The target was a YolD-like family protein from Psychrobacillus, possibly a single domain of it: MLIFLKSPPLLGHAIEETINIGIKRKCEVILKIWEDGRTNVRGGMIENVDLYRRTLQLDDPFGLHTFQLDDIIDVTATE

The starting binder was a nanobody: DVQLVESGGGLVQPGGSLRLSCAASGRIAETLGTGWFRQAPGKAREFVVAIYGGGSTKDAVSLEGRFTISRDNAKNTVYLQINSLRPEDTAVYYCASLVIIIDPVTGRPQARTYWGQGTLVTVSS

The site lay mostly on target strands, including I30, V41, R42, D60 and H65, with loops contributing E28, P61, F62 and E79. The nanobody's framework and CDR2 gathered around target F62, CDR1 lay against V41 and R42, and CDR3 reached I30, P61 and E79. Residues are numbered sequentially along each chain, without an antibody scheme, and every change was made in the binder. All structures and binding effects described here were predicted by computation, not measured.

The first mutant, Y52H in CDR2, was expected to be a weaker binder than the starting design. The tyrosine had lain against target R42, D60, F62 and H65, hydrogen bonding to D60 and H65. Histidine formed a hydrogen bond to R42 but lost both original bonds, probably because it could not reach as far as the tyrosine hydroxyl.

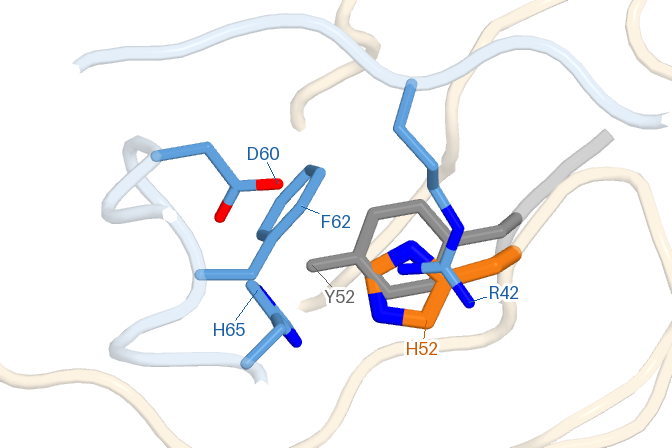
Y52H near R42, D60, F62 and H65, with the old side chain in gray, the new one in orange and target residues in blue. The close-ups each come from a single predicted structure, whose polar contacts are dashed; some don't hold up in repeat predictions, and the text doesn't count them.

The change I100L in CDR3 was expected to enhance affinity. Both side chains rested on target I30, so the contacts did not explain the gain, although leucine's branching may have fitted this hydrophobic patch better. This mutant became the current lead.

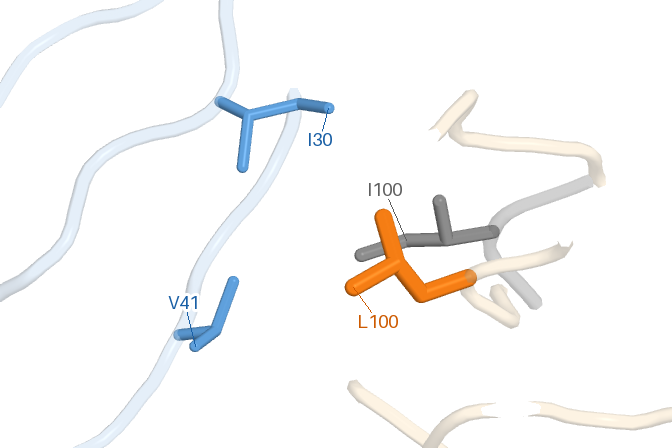
I100L beside target I30 and V41.

With Y52E, predicted binding was weaker than for the current lead. Glutamate formed a salt bridge with target R42, but gave up the tyrosine's contact with F62 and its hydrogen bond to D60. It also brought a negative charge close to D60, which probably offset the new ion pair.

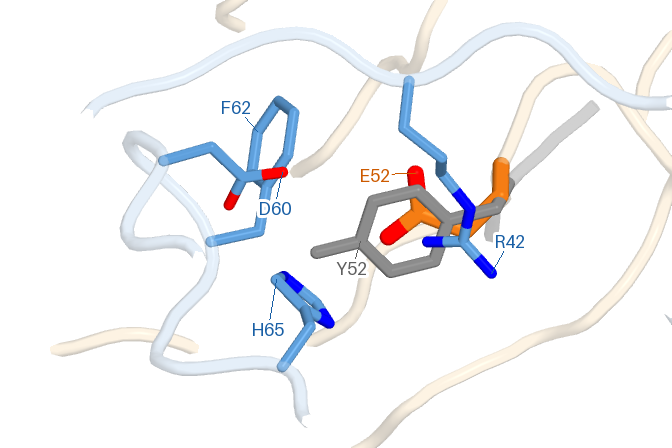
Y52E among target R42, D60, F62 and H65.

Combining T34S in CDR1 with K58Y in CDR2 gave stronger predicted binding. Position 34 only grazed target F62, before and after. The lysine had touched target F62 and G63 and hydrogen bonded to the L64 backbone, whereas the tyrosine lay against F62 and H65. Contact between these rings plausibly outweighed the lost bond, but neither change was tested alone. Both were carried into the current lead.

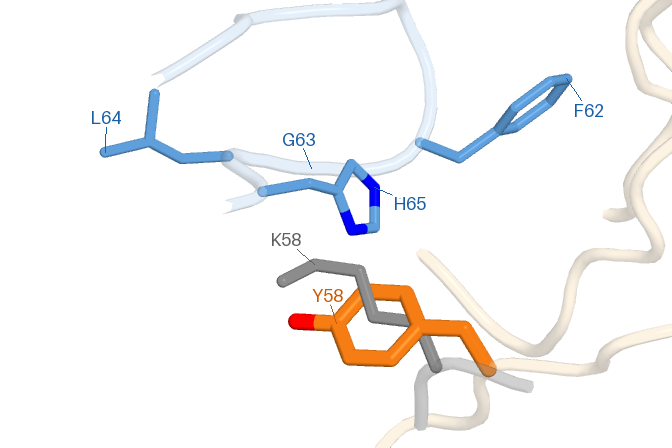
K58Y beside target F62, G63, L64 and H65.

In this new background, Y52H was expected to reduce affinity. Histidine hydrogen bonded to target E35 and R42 but lost the tyrosine's contacts with D60, F62 and H65. New polar partners again seemed a poor exchange for the original ones.

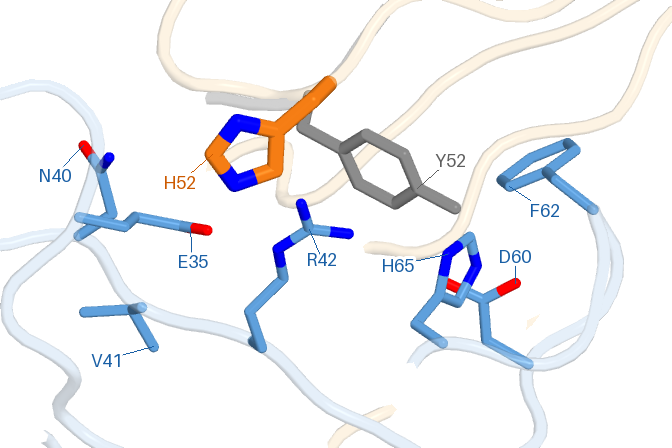
Y52H with target E35, N40, V41, R42, D60, F62 and H65.

A mutant carrying G35A in CDR1 and G54A in CDR2 was expected to be a weaker binder. Binder A35 pressed on target F62, which glycine had hardly reached, while framework F47 lost contact with that ring. Binder A54 met target E35, R38 and N40, and its backbone hydrogen bond moved from R38 to N40. Crowding at F62 or reduced loop flexibility could have been responsible.

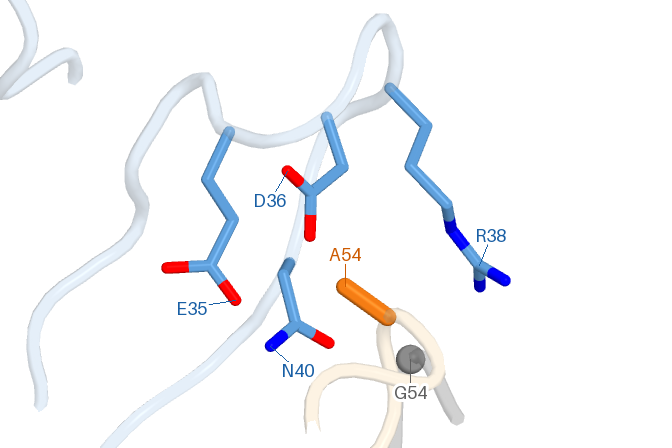
G54A near target E35, D36, R38 and N40.

For G33S in CDR1, predicted binding was much weaker. Serine made firm contact with target F62 where glycine had only brushed it, and binder Y52 lost its own contact with that ring. The bare glycine may have left space that F62 needed, or allowed a backbone shape unfavorable to other residues.

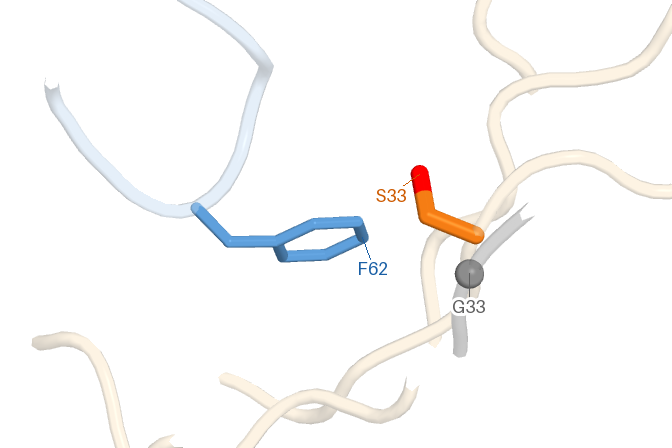
G33S next to target F62.

The neighboring change L32W left expected affinity about the same. Leucine had rested on target V41, and tryptophan spread further over R42, G43 and D60. This part of the surface apparently accepted a large ring without rewarding it, and leucine was retained.

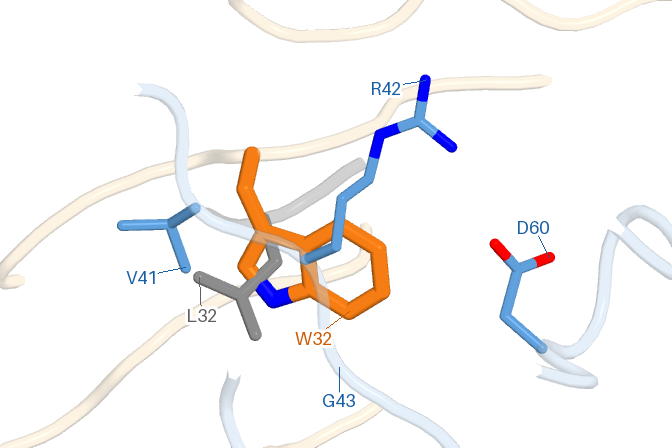
L32W over target V41, R42, G43 and D60.

With S56A in CDR2, predicted binding was essentially unchanged. The serine had been only marginally in touch with target D36 and R42, and alanine had no consistent partner, suggesting that the hydroxyl contributed little. The change was not kept.

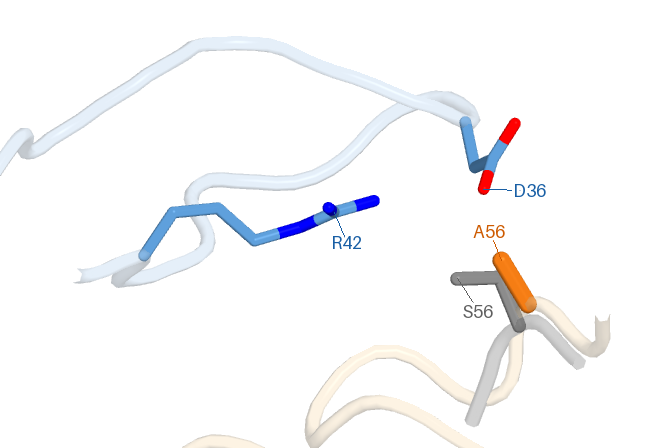
S56A near target D36 and R42.

The P109D mutant, altered in CDR3, was expected to bind about as well as the current lead. Proline had lain against target I30, while aspartate only skimmed I30 and T78. Tolerance of a charge in place of that hydrophobic contact suggested a peripheral position. Proline stayed.

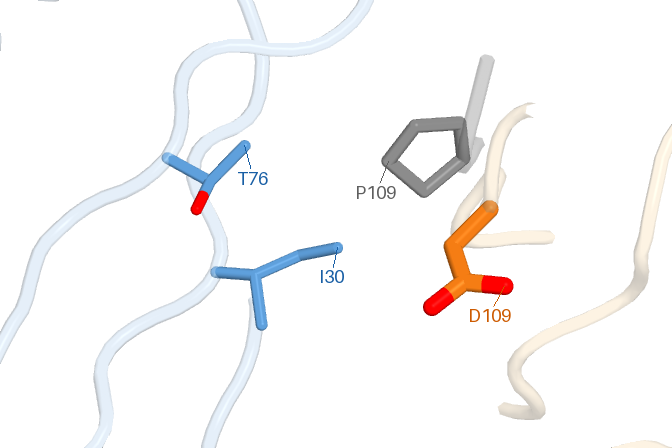
P109D near target I30 and T76.

Together, G33D in CDR1 and L100W in CDR3 were expected to reduce affinity sharply. No reliable model of the complex emerged, so the new contacts were unknown. Aspartate may have intruded on target F62, as serine seemed to, or tryptophan may have been too bulky for leucine's place on target I30.

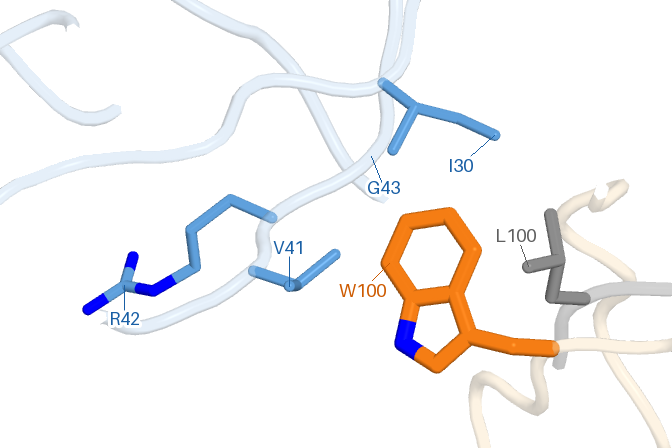
L100W with target I30, V41, R42 and G43.

Y52D was expected to make a much weaker binder. Aspartate formed a salt bridge with target R42 but lost the tyrosine's contact with F62 and its hydrogen bonds to D60 and H65. As with glutamate, pairing with the arginine appeared unable to replace a ring whose hydroxyl reached further into the site.

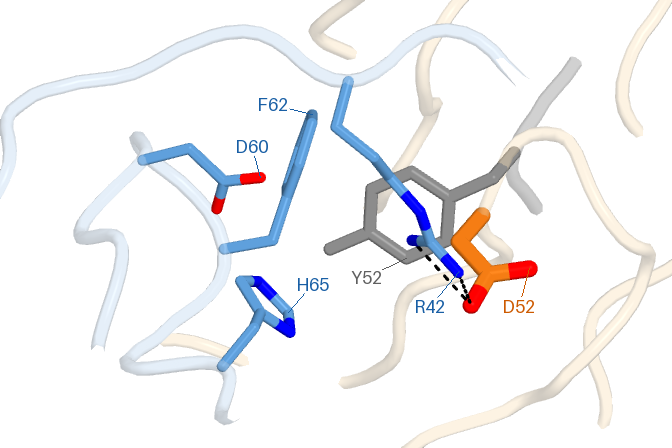
Y52D among target R42, D60, F62 and H65.

The A111L mutant, altered in CDR3, was expected to be a stronger binder. Alanine had scarcely reached target E28 and T78, whereas leucine settled against E28, I30 and G43. Binder L32 also gained contact with target R42. The longer hydrophobic side chain probably filled unused space beside I30, and this mutant became the current lead.

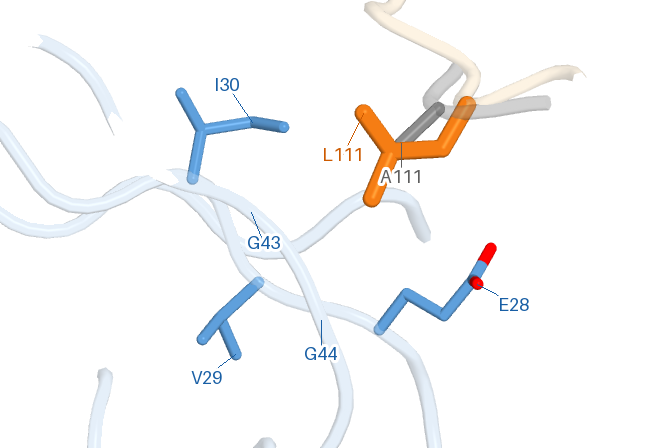
A111L against target E28, V29, I30, G43 and G44.

L32Y made no appreciable difference to predicted binding. Tyrosine kept leucine's contacts with target V41 and R42 and added G43. In CDR2, binder G54 and S56 gained hydrogen bonds to target N40 and D36, respectively, while Y52 lay less closely against D60. As with tryptophan, a broader footprint brought no evident benefit, so leucine remained.

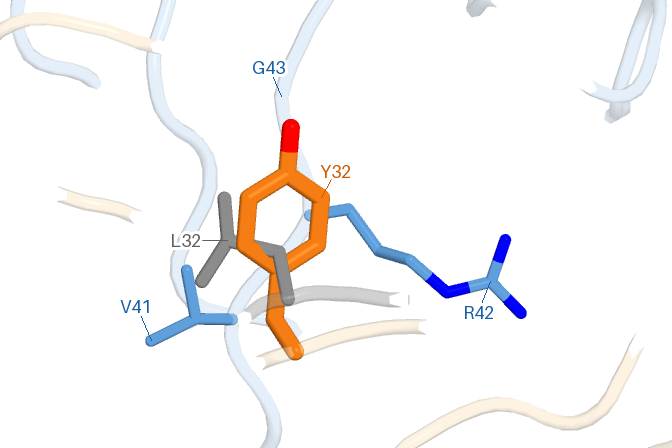
L32Y over target V41, R42 and G43.

When L32G in CDR1 was paired with L98M in CDR3, predicted binding was far weaker. Glycine all but withdrew from target V41 and R42, while methionine extended leucine's contact with target P61 to D60 and F62. Binder L100 also lost target I30, and L111 lost E28. Either the missing bulk at position 32 or a shift of CDR3 caused by methionine could have loosened the interface.

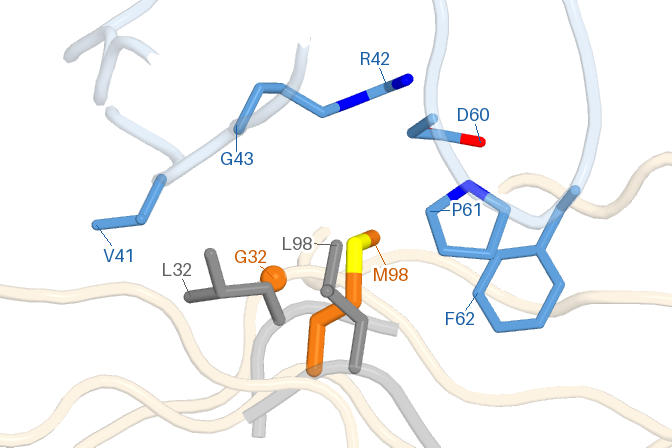
L98M and L32G with target V41, R42, G43, D60, P61 and F62.

The combination of G35E in CDR1 and L111I in CDR3 was expected to reduce affinity greatly. The complex could not be modelled with confidence, leaving the cause uncertain. Glutamate may have forced bulk and charge into the space beside target F62, or isoleucine may have fitted less well than leucine against target E28, I30 and G43.

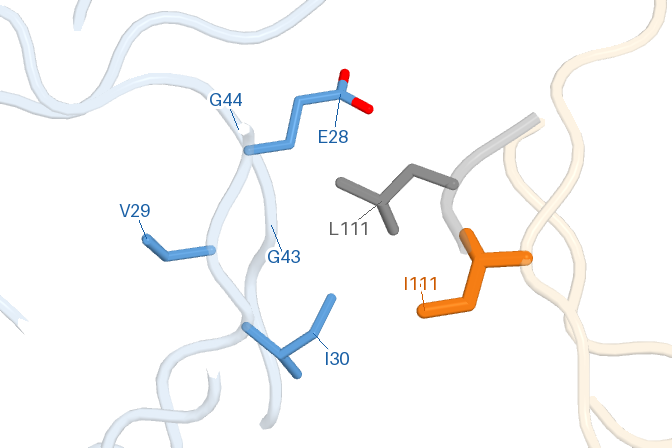
L111I laid onto the earlier design's pose, with target E28, V29, I30, G43 and G44.

The best design overall carried T34S, K58Y, I100L and A111L. It was expected to be a far stronger binder than the starting nanobody, and its interface was modelled with confidence.

Its sequence was: DVQLVESGGGLVQPGGSLRLSCAASGRIAETLGSGWFRQAPGKAREFVVAIYGGGSTYDAVSLEGRFTISRDNAKNTVYLQINSLRPEDTAVYYCASLVLIIDPVTGRPQLRTYWGQGTLVTVSS

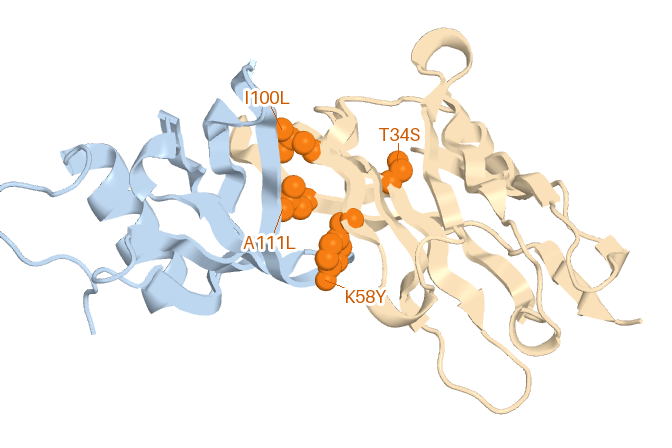
The final complex, with the target in pale blue, the binder in pale orange and side chains that differ from the start as orange spheres.

Taken together, the predictions favored a binder that surrounded target F62 with aromatic and small hydrophobic side chains, here F37, F47, A50, Y52 and Y58, although Y58 was introduced only alongside S34. Tyrosine was preferred at position 52, where it also hydrogen bonded to target D60 and H65. Around target I30, the predictions favored leucine at binder positions 100 and 111, with L98 resting on target P61. Leucine, tyrosine and tryptophan served about equally at position 32 over target V41, and positions 56 and 109 tolerated the changes tried. The predictions argued against exchanging Y52 for histidine or an acid to engage target R42, and against adding a side chain at binder G33. Less certainly, because the evidence came from paired changes, they favored keeping binder G35 and G54 and retaining a substantial side chain at position 32.